Q: The target is an AMP-binding protein from Paenibacillus, possibly just one domain of it: MMLCETDLFYEGEKSQLLEVFNTTEASYSQETTIYQLFEEQVERTPDHIAVISGTEQVTYRELNARANRLARKLRKLGVTADNRVGLLAERSVEMIAGILGILKAGGAYVPIDPSYPQERITYMLDDSGSQWLVGNGHLLEKTAFAGQKLELREATV

The starting design is a 65-residue minibinder: MSASILALLLMAAIALALGGPDEPVDFKLRRRPDDDTPVLEFDDGKPVKTPREVIEELIEEFRRR

This is the structural model for those sequences.
Amino acid sequence: MMLCETDLFYEGEKSQLLEVFNTTEASYSQETTIYQLFEEQVERTPDHIAVISGTEQVTYRELNARANRLARKLRKLGVTADNRVGLLAERSVEMIAGILGILKAGGAYVPIDPSYPQERITYMLDDSGSQWLVGNGHLLEKTAFAGQKLELREATV
Amino acid sequence: MSASILALLLMAAIALALGGPDEPVDFKLRRRPDDDTPVLEFDDGKPVKTPREVIEELIEEFRRR
Repeated sequence: MMLCETDLFYEGEKSQLLEVFNTTEASYSQETTIYQLFEEQVERTPDHIAVISGTEQVTYRELNARANRLARKLRKLGVTADNRVGLLAERSVEMIAGILGILKAGGAYVPIDPSYPQERITYMLDDSGSQWLVGNGHLLEKTAFAGQKLELREATV
Repeated sequence: MSASILALLLMAAIALALGGPDEPVDFKLRRRPDDDTPVLEFDDGKPVKTPREVIEELIEEFRRR
């Protein structure tokens, strides 16, 4: 294989990465690609650590299993490719499983910073048209939301 | 596709999930010394880089190898 081919291959990968970062909002095709890439990594290194959060560590296999369980629950609740799912969670292993689970279900997730005032959180959920809200129980309890709520820990076990 | 490229694409996905490439986040994407596989680590202490900055550093590190 010629060095020019190696350089061209590297440039193609760099361009792909830059295109992803120049996207300002979530894209359905990019989100689909993301969970597929994750599943490829799980197949390559299932027992390697994927996420570290404080004292908690999870492997690619365990993270994938948690995400799959959430995805099944979301699909049972009716999530499809045109649906938005709010994600209201503190930074954690469960949050990453939540992101992957929503993507695996085919939905578009709407990330919501839990540090925002409750009025702003409710506005963002209304403005996005989210029909489901996934997150930590203590955050869900204090959030006014008319759609369906799903606790991350309960949904990923 | 190489493990390094998969790691960068996964990090890009997470960055978009967390609000876009130019919003600061408090996590790191690291390569473990022993197995060179990507690990996402949350860090709650220091001012953090944007996902764009983290990915640019990884690309530069990859080029040095």

A: All structures and effects here are computed, from predicted complexes assessed at the binding interface, rather than measured.

Q: What do the binder swaps T37Y and F42Y do?

A: Predicted affinity decreases, though the comparison is uncertain. Neither the starting design nor this variant settles into a reliable position on the target, so contacts cannot explain it. The starting design remains the current lead.

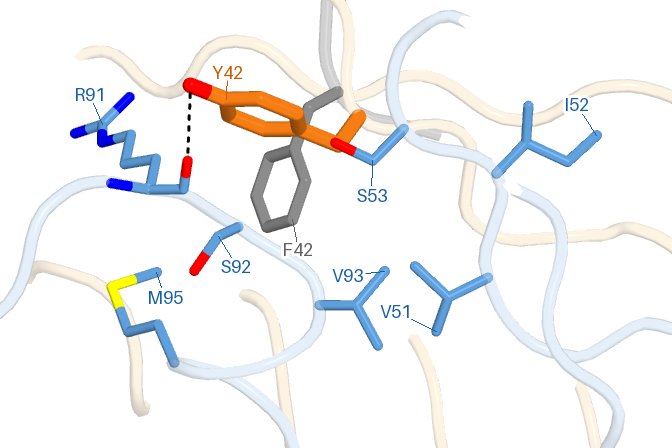
F42Y near target V51, I52 and V93, with the old side chain gray, the new one orange and target residues blue. Here and below, any dashes link polar atoms that lie close in one sampled model; a bond that most other predictions lack is treated as absent in the text.

Q: What about V25A with F62A?

A: Predicted affinity is essentially unchanged. Trimming these hydrophobic side chains, in a loop and the second helix, leaves the binder's placement unresolved. Neither swap is kept.

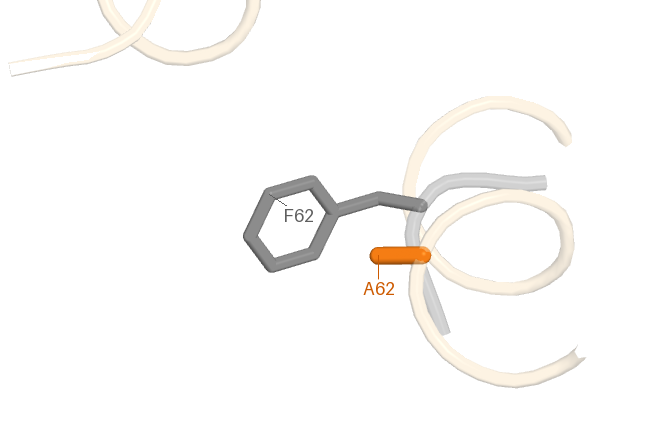
F62A, with the old binder overlaid on the new pose and no target residue near enough to draw.

Q: And A12K, R32W and P38M together?

A: There is no real change in predicted affinity. A charge in the first helix and larger hydrophobic groups in the loop produce no trustworthy docking, and the starting design stays.

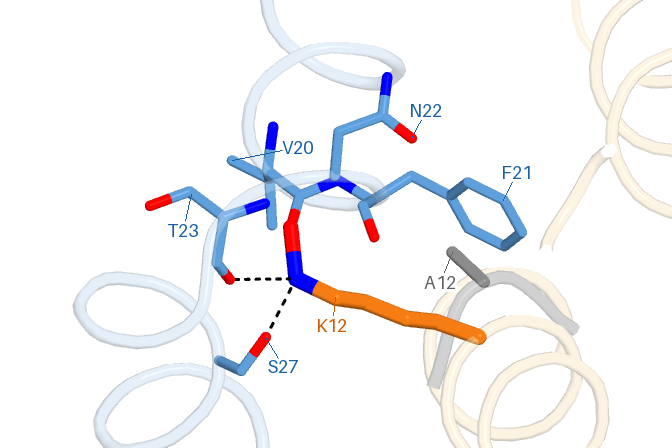
A12K near target V20, F21 and N22.

Q: How do L16E and T37D fare?

A: Predicted affinity decreases, and both are dropped. They add negative charge to the first helix and the loop, but without a dependable pose the result is tentative and unexplained.

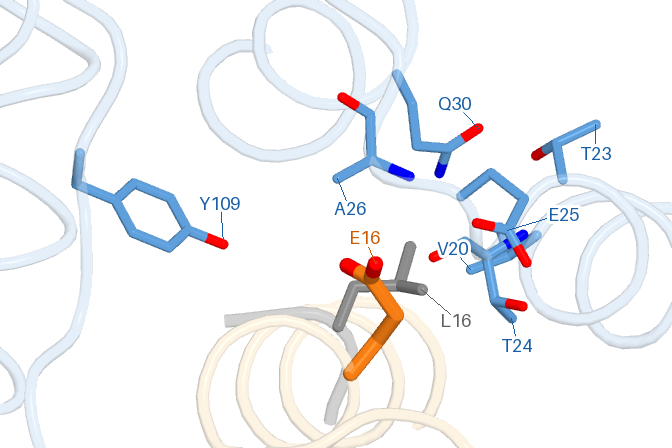
L16E near target T24, Q30 and Y109.

Q: What happens with I5R and A17D?

A: Predicted affinity stays about level. Both put charges in the first helix, but the binder's position remains uncertain, so this says little about either site. Neither is retained.

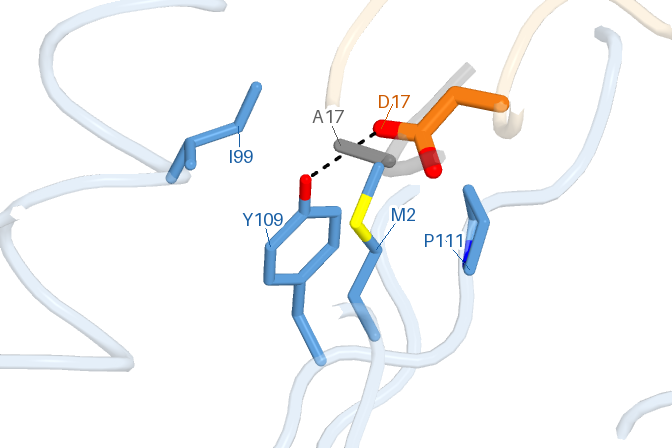
A17D near target I99, Y109 and P111.

Q: What comes of A3E and D35L?

A: Predicted affinity increases, and this becomes the current lead. A credible pose appears. Binder E3, early in the first helix, rests against target T45 and has a backbone hydrogen bond with target Q41. In the loop, binder L35 meets target I49, plausibly a better partner for leucine than for charged aspartate. Either swap could be responsible.

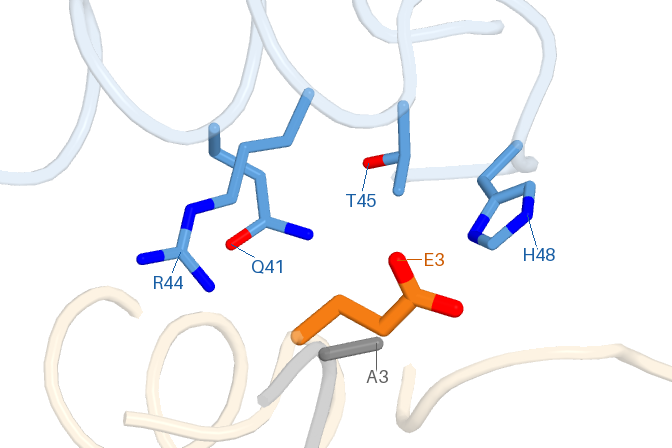
A3E near target Q41, R44 and T45.

Q: On that design, what do L6F and L35H do?

A: They increase predicted affinity and are carried forward. Binder L6 lies against target L37, E40 and Q41, whereas F6 leans on target R44. Binder H35 keeps the contact with target I49, adds target H48 and hydrogen-bonds to the I49 backbone, which leucine's side chain cannot do.

Binder M1 and E3 lose contacts, but binder L10 gains target Q41 and Y60, and binder L18 gains target I96. The benefit may come partly from this reseating of the helix.

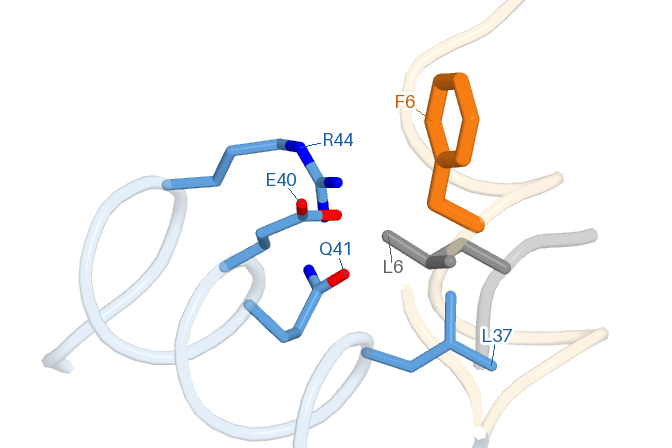
L6F near target L37, E40, Q41 and R44.

Q: How about I14L and A17D?

A: Predicted affinity decreases sharply, so the current lead stands. The pose shifts, and binder position 14 trades target I34 for I96. Binder A17 only grazes the target, while D17 hydrogen-bonds to target Y109 and presses against P111. Binder F6 leaves target R44, and binder L10 loses target L37. The new hydrogen bond may not repay the cost of displacing the helix and drawing a charge out of water.

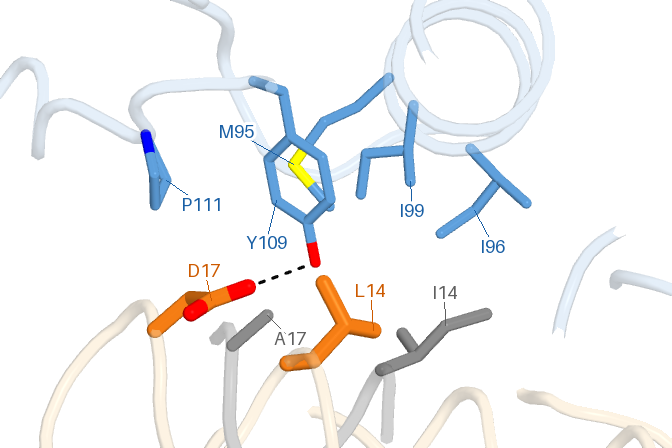
A17D and I14L near target I96, Y109 and P111, with the old binder overlaid on the new pose.

Q: What is the effect of I5R with L18Q?

A: A large decrease in predicted affinity rules this variant out. The binder no longer has a reliable pose. In the current lead, binder I5 touches target L17 and binder L18 touches target I96. Making both polar probably removes useful hydrophobic contact, though their shares cannot be separated.

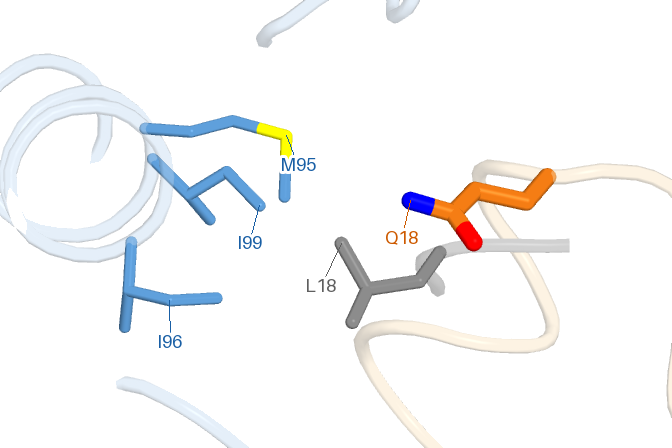
L18Q near target M95, I96 and I99, with the variant overlaid on the earlier design's pose.

Q: And A13Q, I14L and D44E?

A: Predicted affinity increases, making this the current lead. Binder Q13 reaches target I34, which alanine only brushes, while position 14 eases away from that residue. Binder position 44 has no consistent target contact either way, and binder H35 loses its packing against target I49. Glutamine's longer side chain may take over covering I34, but no swap is isolated. Evidently I14L can be tolerated, which casts more suspicion on A17D in the earlier pairing.

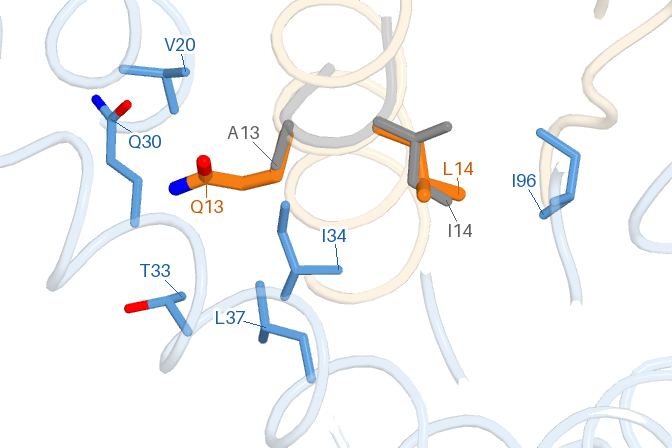
A13Q and I14L near target Q30, I34 and L37.

Q: What do S4D and A7E bring?

A: Predicted affinity decreases steeply, and both are discarded. Binder position 4 stays clear of the target. Binder A7 sits against target Q41 with a backbone hydrogen bond, whereas E7 hydrogen-bonds to target Q41, H48 and Y60. Meanwhile, binder H35 loses its bond to target I49, and binder F42 loses target M95. A longer side chain here may disturb the fit elsewhere despite its own new bonds.

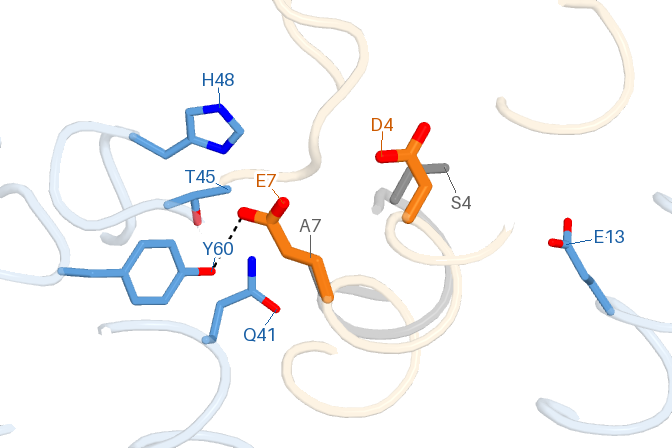
A7E and S4D near target Q41, H48 and Y60.

Q: How does L14F with R63K compare?

A: This pair decreases predicted affinity and is not kept. Binder L14 skims target I34, while F14 reaches into target I34, I96 and L100. In the second helix, K63 brushes target T6, D7 and Y10, where arginine has no lasting contact. Binder A17 loses target Y109. Phenylalanine looks chemically suited to its hydrophobic neighbors, so the contacts offer no clear explanation.

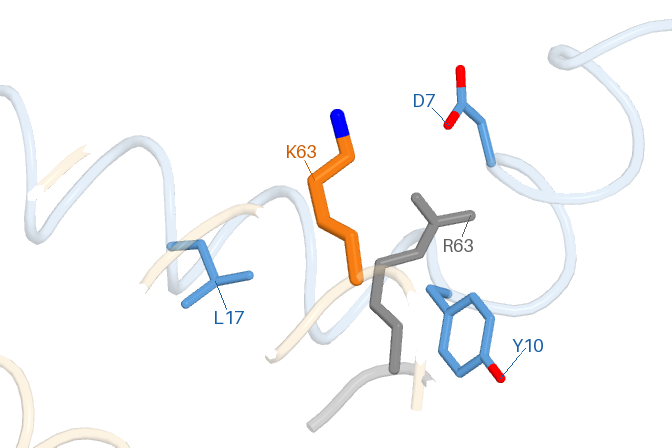
R63K near target D7, Y10 and L17.

Q: What about F6T and L18W?

A: Predicted affinity decreases, leaving the current lead in place. Binder T6 replaces the ring's contact with target R44 with a hydrogen bond, and touches target E40. Binder L18 nestles among target M95, I96 and I99 and has a backbone hydrogen bond with target R91. W18 retains only M95 and I96, suggesting that leucine's shape fits better, although losing F6 may also matter.

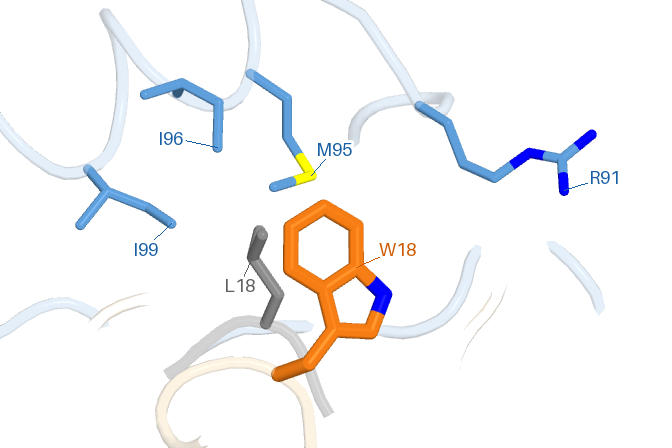
L18W near target R91, M95, I96 and I99.

Q: What follows from A12V and H35Y?

A: Predicted affinity decreases markedly, and neither is adopted. Binder A12 lightly touches target L17 and V20, while V12 makes no consistent contact. Binder Y35 keeps histidine's contact with target H48 and its bond to the I49 backbone. These small differences do not explain the drop, though branched valine is generally less comfortable in a helix than alanine.

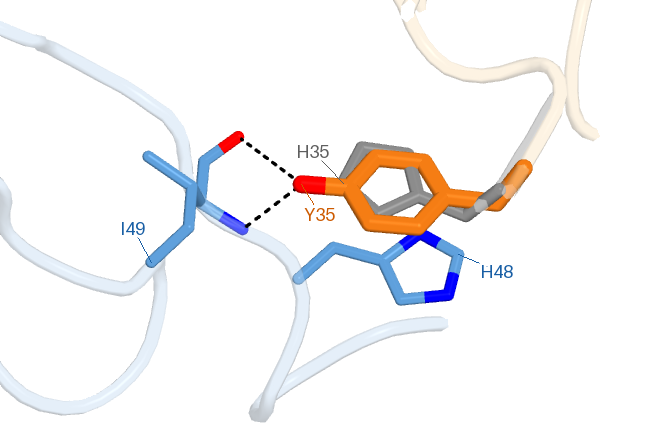
H35Y near target H48 and I49, with the old binder overlaid on the new pose.

Q: And A7Q with Q13V?

A: The decrease in predicted affinity is large, so the current lead holds. Binder V13 still meets target I34. Binder Q7 still meets target Q41, but without the backbone hydrogen bond. Binder L10, M11 and F42 lose target L37, A50 and V51, respectively. As with A7E, enlarging position 7 may unsettle the interface, though valine could contribute.

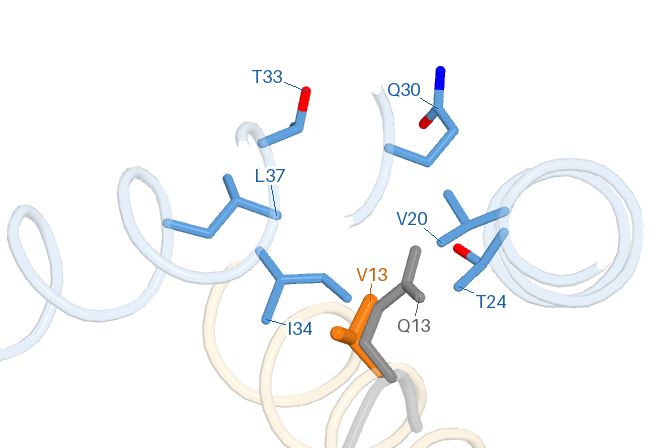
Q13V near target Q30, T33 and I34.

Q: What do E41R and R63H change?

A: Predicted affinity decreases, and both are set aside. Binder strand position 41 lies against target I52 with either charge. Binder H63 gains a hydrogen bond to target D7 and contact with Y10, while binder A17 loses target Y109 and binder L18 loses target M95. As with R63K, new contact at this end may come at the first helix's expense.

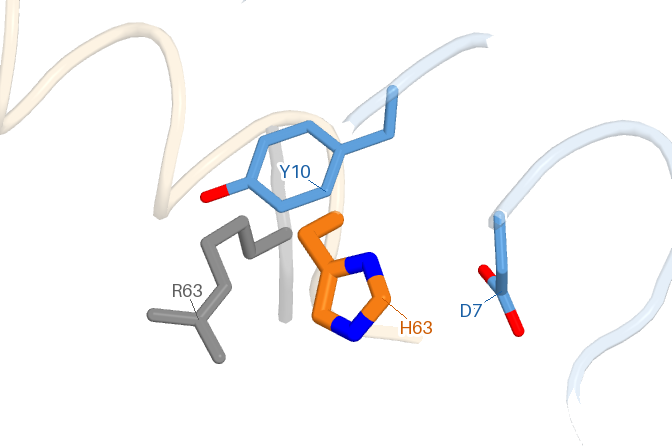
R63H near target D7 and Y10.

Q: How do L9A and D26P turn out?

A: Predicted affinity increases, and this variant becomes the current lead. Shortening binder L9 removes its contact with target L37. In the loop, P26 still touches target R91 but gives up aspartate's salt bridge. Binder L40 gains target I96, and binder F42 trades target M95 for V93. Binder A17 loses target Y109, so that loss alone need not be harmful, and binder E23 approaches the like-charged target D113. A smaller residue and a stiffer loop may let the strand settle better, but that is an inference.

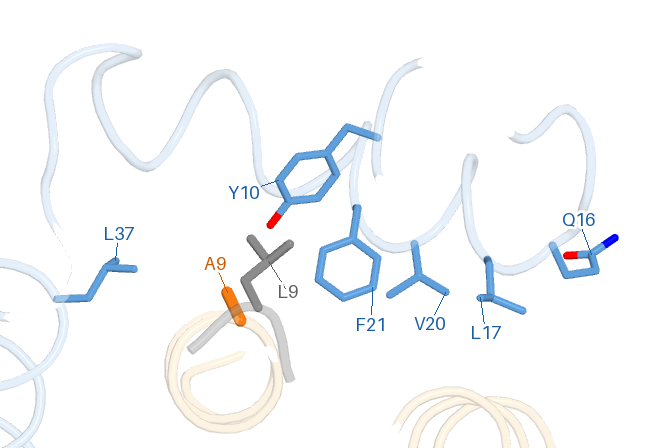
L9A near target L17, V20 and L37.

Q: What about I5Y and L10I?

A: They greatly decrease predicted affinity and are not kept. Binder Y5 reaches target E13, Q16 and L17, where isoleucine now has no stable contact. Binder I10 keeps target L37, F38 and Q41 but misses Y60, which leucine reaches. The pose shifts, and binder L18 loses its backbone bond with target R91. Either the added ring or isoleucine's different branching could move the helix.

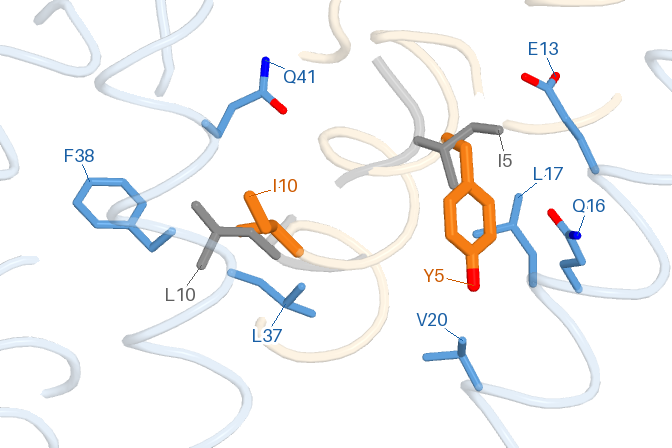
L10I and I5Y near target L17, L37, F38 and Q41.

Q: And A12E with L18Q?

A: Predicted affinity decreases substantially, and the current lead is unchanged. Binder position 12 leaves target F21 and hydrogen-bonds to target T24 and the E25 backbone. Binder Q18 loses target M95 and I96 and only grazes R91. The pose moves, pulling binder L10 from target L37, F38 and Q41. Both variants containing L18Q fare badly, consistent with that site needing a hydrophobic side chain.

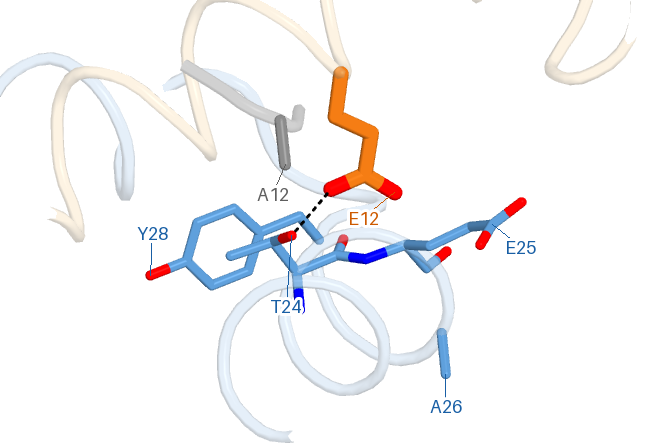
A12E near target T24, E25 and Y28, with the old binder overlaid on the new pose.

Q: Which design is best overall?

A: The one carrying A3E, L6F, L9A, A13Q, I14L, D26P, D35H and D44E. Its predicted affinity is far above the starting design's, and its interface is modelled with confidence.

Its sequence is: MSESIFALALMAQLALALGGPDEPVPFKLRRRPDHDTPVLEFDEGKPVKTPREVIEELIEEFRRR

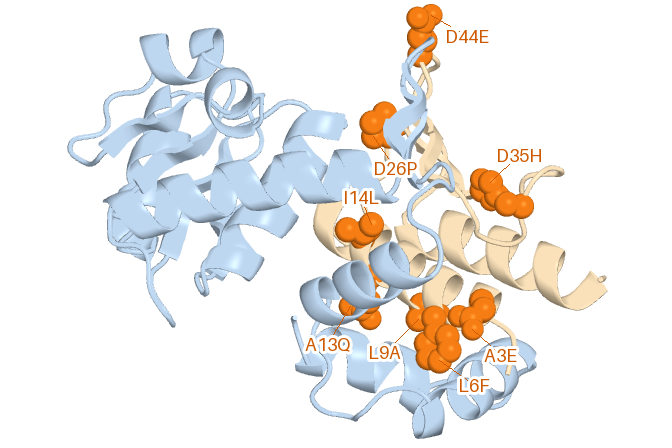
The whole final complex, with the target pale blue, the binder pale orange and side chains that differ from the start as orange spheres.

Q: What does this target want from a binder?

A: The predictions favor a helix and a strand anchored by hydrophobic side chains. In the first helix, leucine suits binder position 10, against target L37, F38, Q41 and Y60, and position 18, against target M95 and I96. Binder M11, A12 and Q13 cover target A50, F21 and I34, respectively. In the strand, binder L40 and F42 pair their backbones with target A50 and I52, while the F42 ring contacts target V51, V93 and I96. Binder V39 meets target I49, and binder I59, from the second helix, covers target L17 and F21.

Polar contacts complete the modelled interface. Binder E3 and E23 form salt bridges with target R44 and R91, respectively, binder H35 bonds to the target I49 backbone, and binder T37 bonds to target H48.

Because swaps come in groups, the cautions are provisional. The predictions favor keeping alanine at binder positions 7, 12 and 17, and avoiding glutamine or tryptophan at 18 and isoleucine at 10. Above all, they disfavor new contacts that come at the cost of the existing helix and strand anchors.